# Designing a minibinder against a MazG catalytic core protein

The target is the NTP pyrophosphohydrolase MazG putative catalytic core domain-containing protein from the Terrabacteria group.

Target sequence: MDISELQRAVRRGIAKSKAPYRSGTEVVLAMTEELGEVATEVALLEKVGSKAAWQKEPDVKRLAEEMTHLLNNTFALANHFGIDLAEVYRAKIGDSG

Starting binder sequence: GPTREEQLRMQIDEALAEMKSAMAEIRAIRADRGLSDEELRRKANRVLRAFGRAFKAFVRLVRELLN

Computed backbone of the complex, before any changes:
């Protein structure tokens, strides 16, 4: 599945949502929450906090899930503003590469 | 008393706790479907500032720990 297919899949999923994003600002709120979850899981995995803060075992699967949520919300933001991320990526990398 | 490393790790815990508090408020804002656009913007501005402060502290403290 490529970036274009992922971005379209996120658009279809959002269209079915019971709690659709009300604005691009709300998408940024969701992305902020997901970033916080990623930071929390990385802190657990890399043991940067104290042992008193470890109420959960570190879990790479949870980190992977949170990274996927963050990526999905990035696609949601792109969809909200009509941005084609695949086209943007192609322009940055260049067709000769 | 605690070592410098122990103090840093405790402060990292505090920054993470502040981030988690802001994340809980974000979830509450998203769950409140009755908010007007103006109310949503006001609440979002406040919680994003709180998260931003906590996140910056988290990054600074982790960098100090790894130094």
């Amino acid at each position: 599945m490529d970036i274009s297919e992922l971005q379209r899949a996120v658009r279809r999923g959002i269209a079915k949502s019971k709690a659709p994003y009300r604005s691009g600002t709300e998408v940024v709120l969701a992305m902020t929450e997901e970033l916080g979850e990623v930071a929390t899981e990385v802190a657990l995995l890399e043991k940067v906090g104290s042992k008193a803060a470890w109420q959960k075992e570190p879990d790479v699967k949870r980190l992977a899930e949170e990274m996927t949520h963050l990526l999905n919300n990035t696609f949601a933001l792109a969809n909200h503003f009509g941005i084609d991320l695949a086209e943007v990526y192609r322009a940055k990398i260049g067709d000769s590469g | 008393g605690p070592t410098r490393e122990e103090q840093l790790r405790m402060q990292i815990d505090e920054a993470l706790a502040e981030m988690k508090s802001a994340m809980a408020e974000i979830r509450a804002i998203r769950a409140d479907r009755g908010l007007s656009d103006e109310e949503l913007r006001r609440k979002a501005n406040r919680v994003l500032r709180a998260f931003g402060r906590a996140f910056k502290a988290f990054v600074r403290l982790v960098r100090e720990l790894l130094n």

All structures and binding effects described here are predicted by computer, not measured in a laboratory.

## Trial 1: Asp13Tyr

Asp13, in the binder's first helix, touches target Gly49, Ser50 and Ala53 and hydrogen-bonds to Ser50. What happens with tyrosine there?

Result: The variant is predicted to bind worse. Tyrosine lies against target Ala53 and Trp54 but gives up the Ser50 hydrogen bonds, which probably matter more.

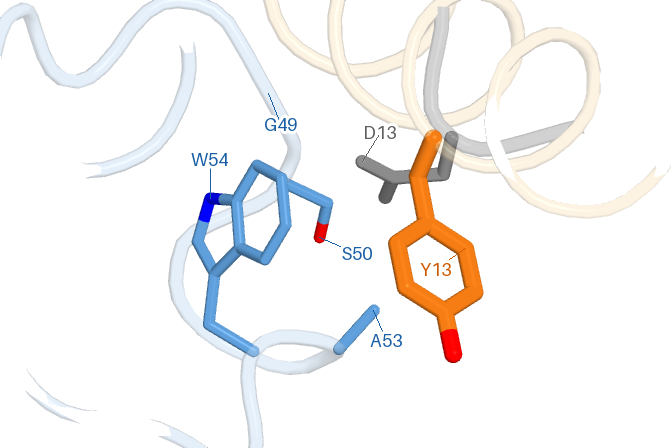
Asp13Tyr near target Gly49, Ser50, Ala53 and Trp54, with the old side chain gray, the new one orange and target residues blue. In every panel, a dashed line is a polar contact in that particular model; a bond that most other predictions lack is treated as absent in the text.

## Trial 2: Met23Gln

First-helix Met23 rests against target Glu33, Gly36 and Glu37. How does glutamine compare?

Result: Met23Gln is predicted to stabilize the complex and joins the running best. Glutamine hydrogen-bonds to target Glu37 and the Glu33 backbone, while binder Lys20 replaces Arg27 as Glu37's salt-bridge partner. An amide likely suits this acidic patch better than a nonpolar chain.

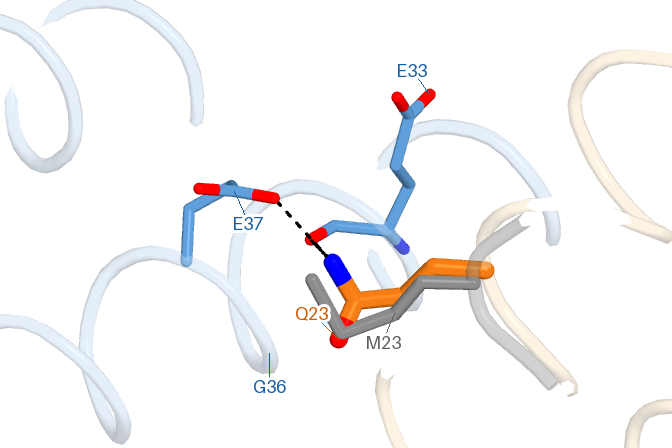
Met23Gln beside target Glu33, Gly36 and Glu37.

## Trial 3: Leu16Ile

In the running best, first-helix Leu16 contacts target Ala39 and Trp54. Does its isomer behave the same way?

Result: The change is predicted to be deleterious. Isoleucine loses both contacts and only grazes target Thr40 and Ala43, perhaps because it branches closer to the backbone.

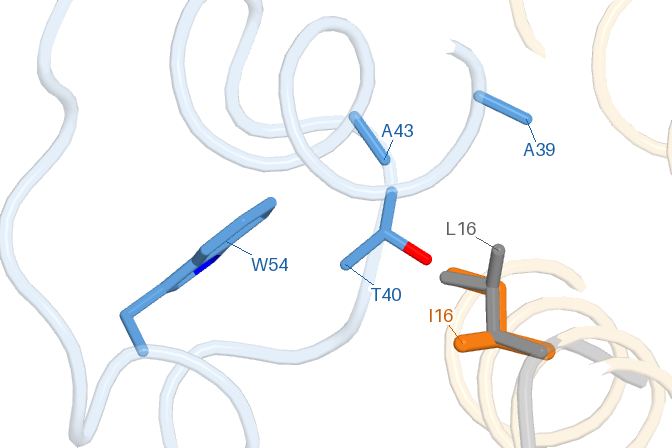
Leu16Ile with target Ala39, Thr40, Ala43 and Trp54.

## Trial 4: Leu40Pro

Leu40, in the binder's second helix, leans on target Arg22. What does proline do here?

Result: Predicted binding is much worse. Proline makes no lasting target contact, and the backbones of binder Ile29 and Arg30 lose their hydrogen bonds to Arg22. Lacking a backbone NH, proline may unsettle the helix.

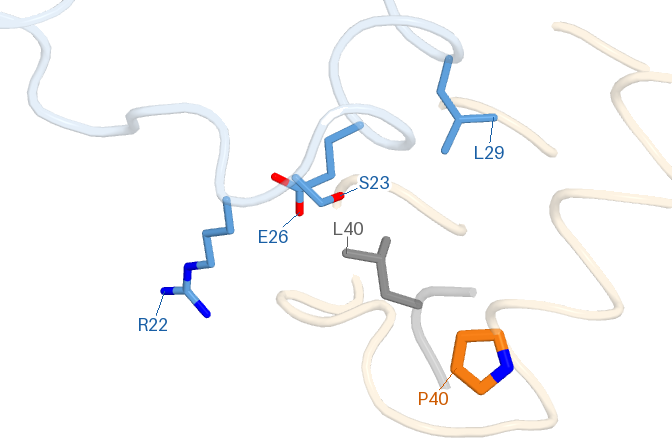
Leu40Pro near target Arg22, Ser23, Glu26 and Leu29.

## Trial 5: Leu16Lys

Can lysine take over from Leu16 against target Ala39 and Trp54?

Result: By the model, this variant is far less likely to bind. Lysine merely brushes target Thr40 and Ala53, so the design probably trades useful nonpolar packing for a charge without a partner.

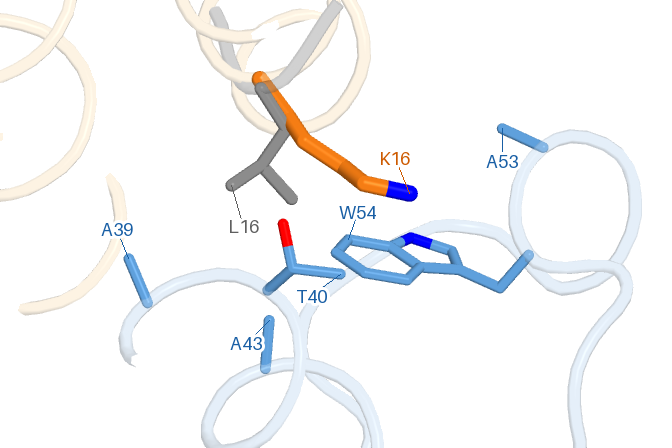
Leu16Lys among target Ala39, Thr40, Ala43, Ala53 and Trp54.

## Trial 6: Lys20Tyr

First-helix Lys20 forms a salt bridge with target Glu37 and touches Trp54, but lies near the like-charged Lys56. How does an uncharged ring fare?

Result: Lys20Tyr is predicted to destabilize the complex. The Trp54 contact survives, but the salt bridge is gone and apparently outweighs any relief from repulsion.

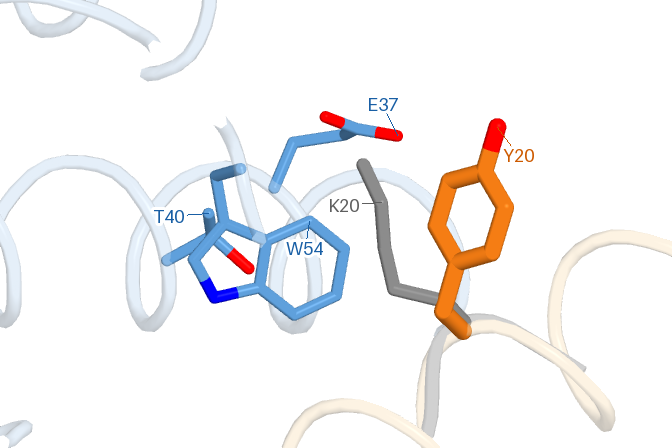
Lys20Tyr with target Glu37, Thr40 and Trp54.

## Trial 7: Arg30Ala

Late in the first helix, Arg30 touches target Glu26, pairs with Glu33 and hydrogen-bonds through its backbone to Arg22. What if it shrinks to alanine?

Result: The model predicts worse binding. Alanine scarcely reaches target Arg22 or Glu26, and binder Leu40 loses touch with Arg22. A methyl group seems too short for this site.

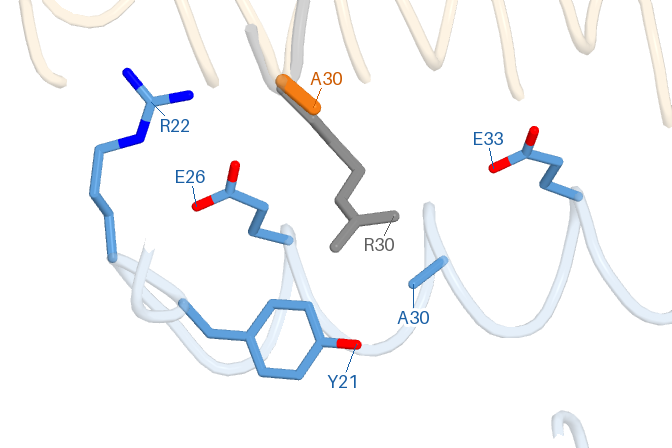
Arg30Ala facing target Tyr21, Arg22, Glu26, Ala30 and Glu33.

## Trial 8: Arg30Trp

What if bulky tryptophan replaces Arg30 beside target Arg22, Glu26 and Glu33?

Result: This too is predicted to be deleterious. Tryptophan keeps the backbone bond and meets target Tyr21 and Glu26, but the salt bridge disappears, as does binder Arg27's packing against Glu33. The rigid ring may fit awkwardly.

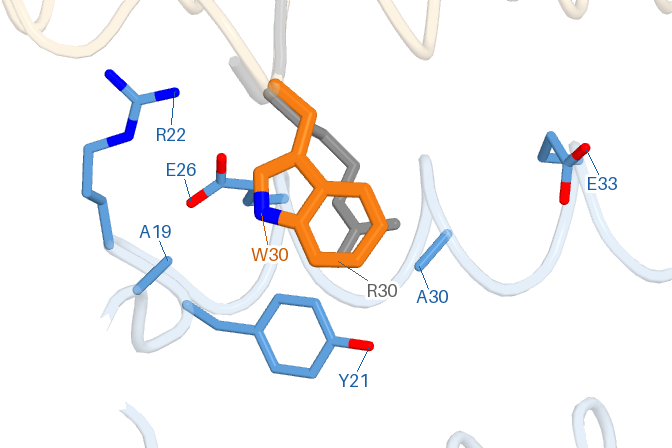
Arg30Trp near target Tyr21, Arg22, Glu26 and Glu33.

## Trial 9: Arg9Leu

Early in the first helix, Arg9 hydrogen-bonds to the backbone of target Lys47 and Val48. How does leucine do at this loop?

Result: The variant is predicted to bind far worse. Leucine rests against Val48, but its side chain cannot donate hydrogen bonds, which suggests that arginine's hold on the loop backbone is an important anchor.

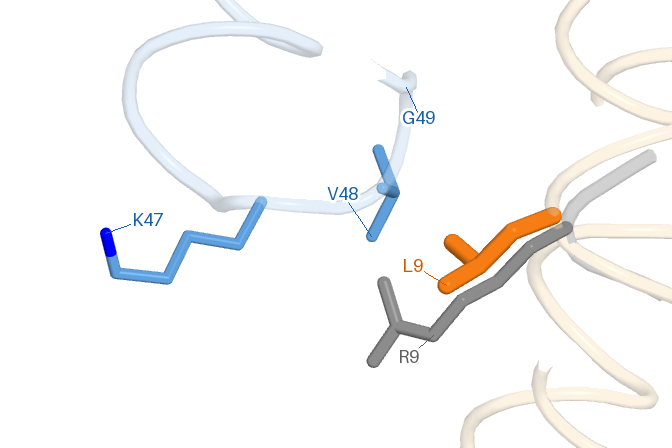
Arg9Leu at target Lys47, Val48 and Gly49.

## Trial 10: Asp13Tyr/Arg30Tyr

Asp13 now hydrogen-bonds to target Trp54 and the Ser50 backbone, while Arg30 engages Arg22, Glu26 and Glu33. What happens when both become tyrosine?

Result: The pair is much less likely to bind, by the model. No reliable binding arrangement emerges, so new contacts cannot be described. Asp13Tyr was unfavorable in the starting design, but Arg30Tyr's share is unknown.

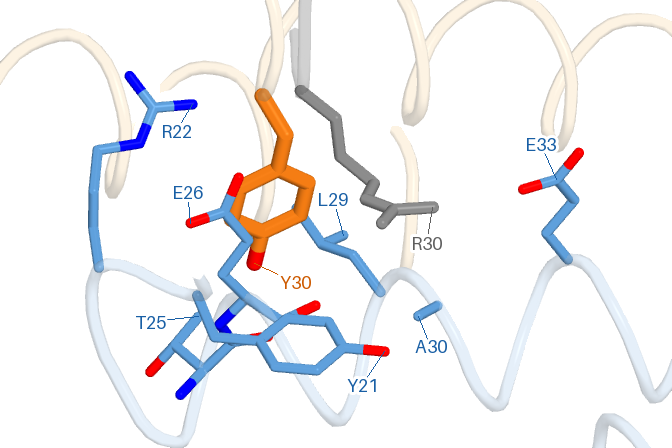
Arg30Tyr laid onto the earlier design's pose, near target Tyr21, Arg22, Glu26 and Glu33.

## Trial 11: Leu40Phe

How does phenylalanine compare with Leu40 against target Arg22?

Result: Predicted binding is worse, although the ring touches target Thr25, Glu26 and Leu29 as well as Arg22. Binder Arg30 switches its salt bridge from Glu33 to Glu26, and binder Arg33 leaves Ala19, so the added bulk may disturb its neighbors.

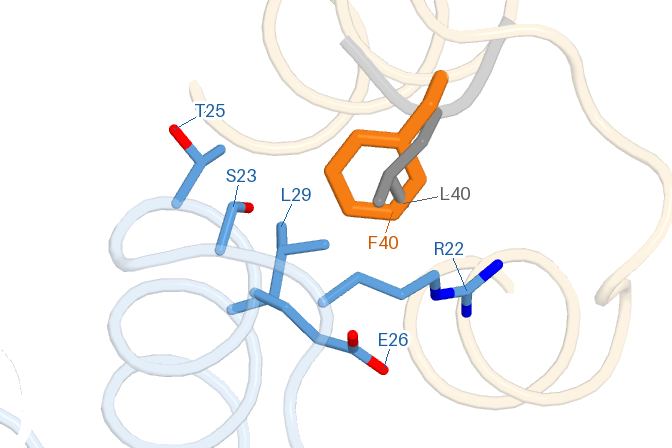
Leu40Phe with target Arg22, Thr25, Glu26 and Leu29.

## Trial 12: Leu16Tyr

What follows when tyrosine takes Leu16's place by target Ala39 and Trp54?

Result: The substitution is predicted to destabilize the complex. Tyrosine contacts target Thr40 and Trp54, but binder Asp13 loses its hold on Gly49 and Ser50. Taken with isoleucine and lysine, this suggests that the site prefers leucine's particular shape.

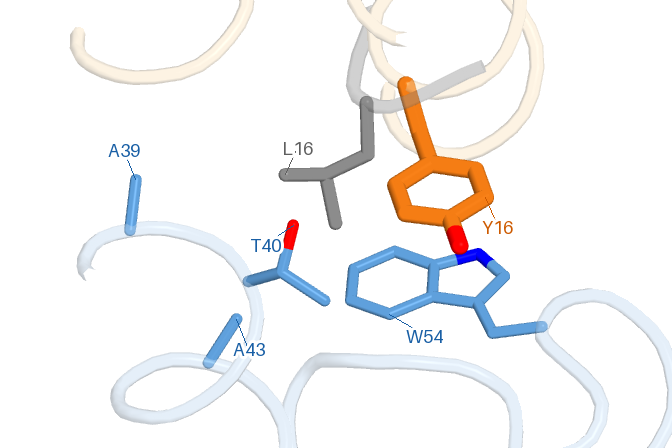
Leu16Tyr beside target Ala39, Thr40, Ala43 and Trp54.

## Trial 13: Arg9Leu/Phe55Leu

Arg9 bonds to the backbone of target Lys47 and Val48, and second-helix Phe55 touches Leu35. What does leucine at both positions do?

Result: The combination is predicted to be strongly deleterious. Binder Leu9 touches Val48 without hydrogen bonding, Leu55 hardly reaches Leu35, and Ile12 and Val62 lose contact with Val48. Arg9Leu alone caused a large predicted loss, so the effect of Phe55Leu is unclear.

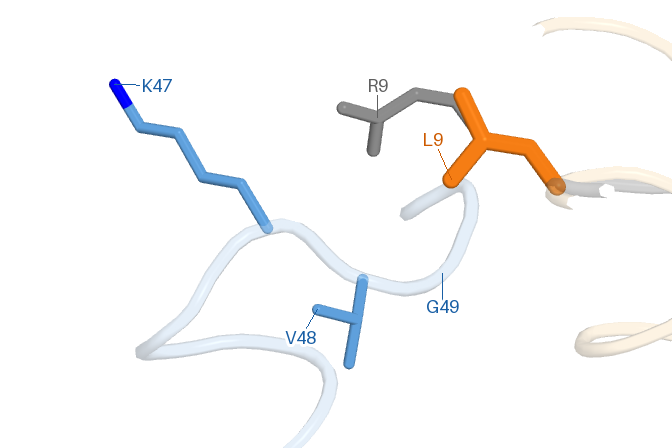
Arg9Leu, one of the paired substitutions, near target Lys47, Val48 and Gly49.

## Trial 14: Arg33Met

Arg33, in the binder's connecting loop, touches target Ala19 and the like-charged Arg22, hydrogen-bonds to the Pro20 backbone and pairs with Glu26. What does methionine change?

Result: It is predicted to be roughly neutral, and the running best keeps arginine. Methionine retains only the Arg22 contact, while binder Arg30 switches from Glu33 to Glu26. Reduced repulsion may offset the lost bonds.

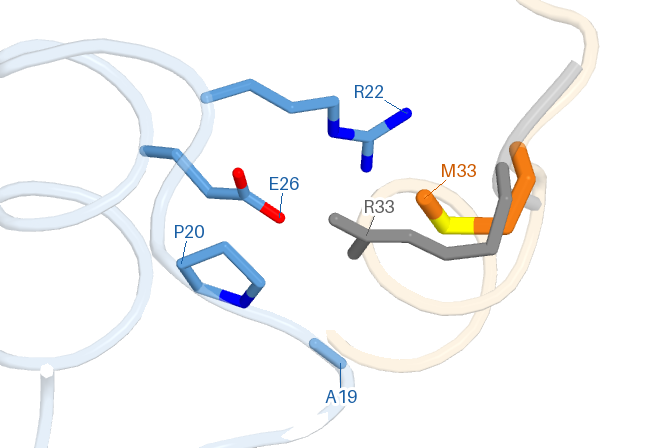
Arg33Met with target Ala19, Pro20, Arg22 and Glu26.

## Trial 15: Arg30Met/Leu48Met

Arg30 engages target Arg22, Glu26 and Glu33, while second-helix Leu48 touches Leu29 and Thr32. How does methionine at both sites fare?

Result: This design is predicted to bind better and becomes the running best. Met30 gives up the salt bridge but keeps the backbone bond to Arg22 and nestles against target Tyr21, Glu26 and Ala30. Met48 retains only Leu29. A long, flexible chain may fit position 30 better than alanine or a ring, but neither substitution is tested alone, so neither can claim the gain.

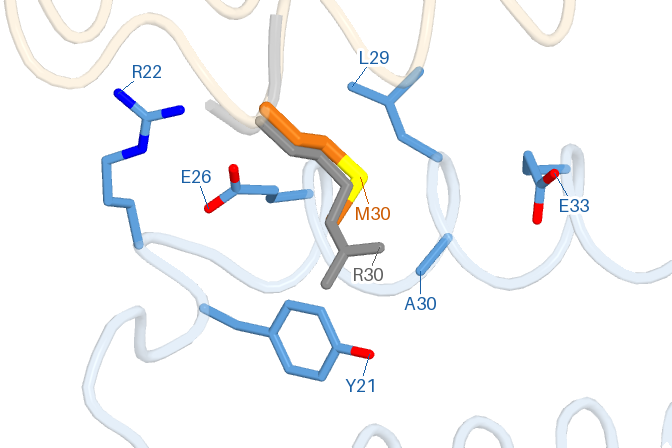
Arg30Met near target Tyr21, Arg22, Glu26, Ala30 and Glu33.

## Trial 16: Leu66Lys

Leu66, at the end of the second helix, has no consistent contact with the target. Does lysine make a difference?

Result: Leu66Lys is predicted to be beneficial and is carried forward. Lysine only skims target Val48, and binder Phe58 loses its contact with Ala39, so the contacts do not explain the gain.

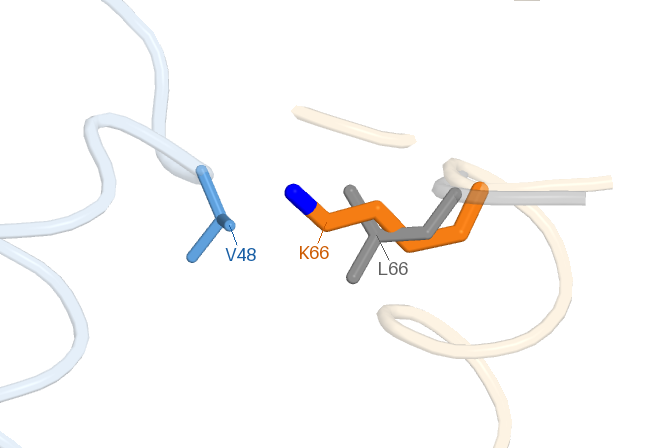
Leu66Lys near target Val48.

## Trial 17: Leu40His

Leu40 still rests against target Arg22. What does a polar ring do there?

Result: The model makes this variant less likely to bind. Histidine touches Arg22 and hydrogen-bonds to target Glu26, but the backbones of binder Ile29 and Met30 lose their bonds to Arg22. Like the other replacements here, it seems to upset nearby interactions that leucine supports.

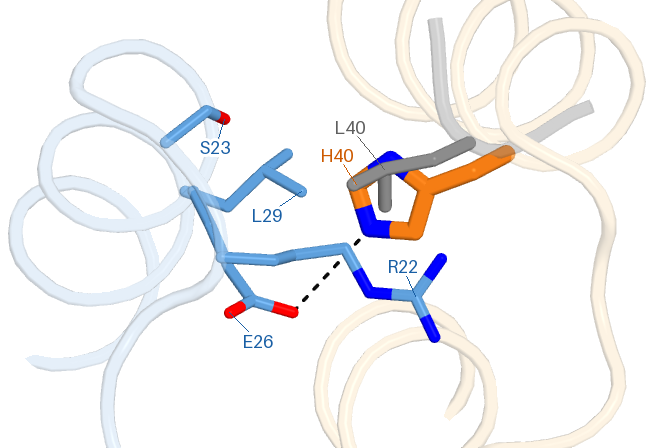
Leu40His beside target Arg22, Ser23, Glu26 and Leu29.

## Trial 18: Arg33Pro

How does proline compare with loop residue Arg33, which reaches target Ala19, Pro20, Arg22 and Glu26?

Result: Binding is predicted to be worse. Proline keeps only a faint contact with Arg22. Since methionine was tolerated without the polar bonds, the likelier cause is proline's short reach or rigid backbone.

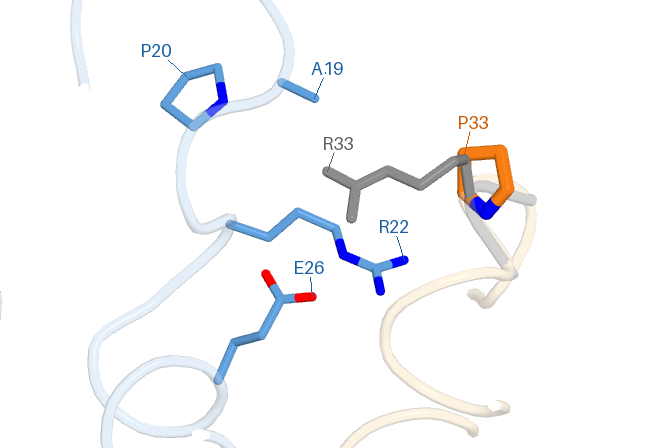
Arg33Pro with target Ala19, Pro20, Arg22 and Glu26.

## Trial 19: Phe51Tyr

Second-helix Phe51 lies against target Thr32 and Gly36. What does an added hydroxyl do?

Result: Phe51Tyr is predicted to destabilize the complex. Tyrosine keeps both contacts and adds a hydrogen bond to the Gly36 backbone, so the contacts offer no clear explanation. Shedding water from the hydroxyl may cost more than the bond repays.

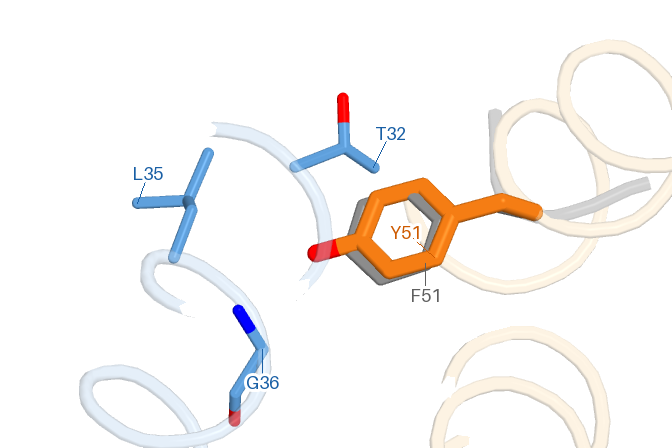
Phe51Tyr against target Thr32, Leu35 and Gly36.

## The final design

The best design overall carries Met23Gln/Arg30Met/Leu48Met/Leu66Lys. It is predicted to bind far better than the starting binder, with a confidently modelled interface.

Final sequence: GPTREEQLRMQIDEALAEMKSAQAEIRAIMADRGLSDEELRRKANRVMRAFGRAFKAFVRLVRELKN

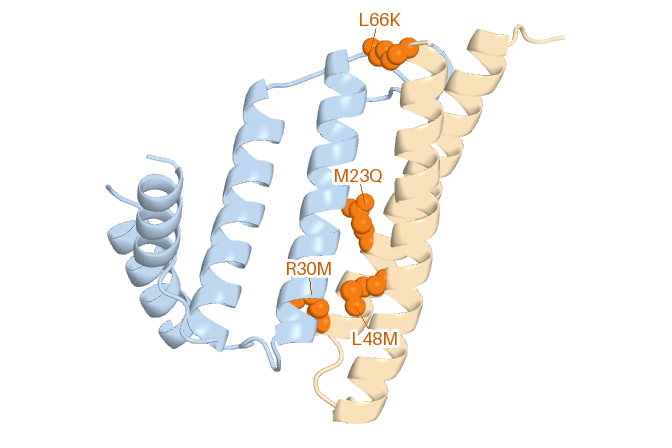
The final complex, with the target pale blue, the binder pale orange and the changed side chains as orange spheres.

## What does this target want from a binder?

The predictions favor polar anchors along the first helix: Arg9 and Asp13 hydrogen-bonding to the target's Lys47–Ser50 loop, and Lys20 and Gln23 engaging its acidic Glu33/Glu37 patch.

Elsewhere they favor well-fitted nonpolar side chains: binder Leu16 against target Trp54, Leu40 against Arg22, and Phe51 against Thr32 and Gly36. Methionines at binder positions 30 and 48 are favored as a pair, and lysine at 66 for unclear reasons. Position 33 accepts a long, flexible chain, either arginine or methionine.

The predictions argue against removing Arg9, putting a charge at binder position 16, shrinking 30 to alanine, or placing proline at 33 or 40. Every newly introduced aromatic ring comes with worse predicted binding, even when it adds contacts.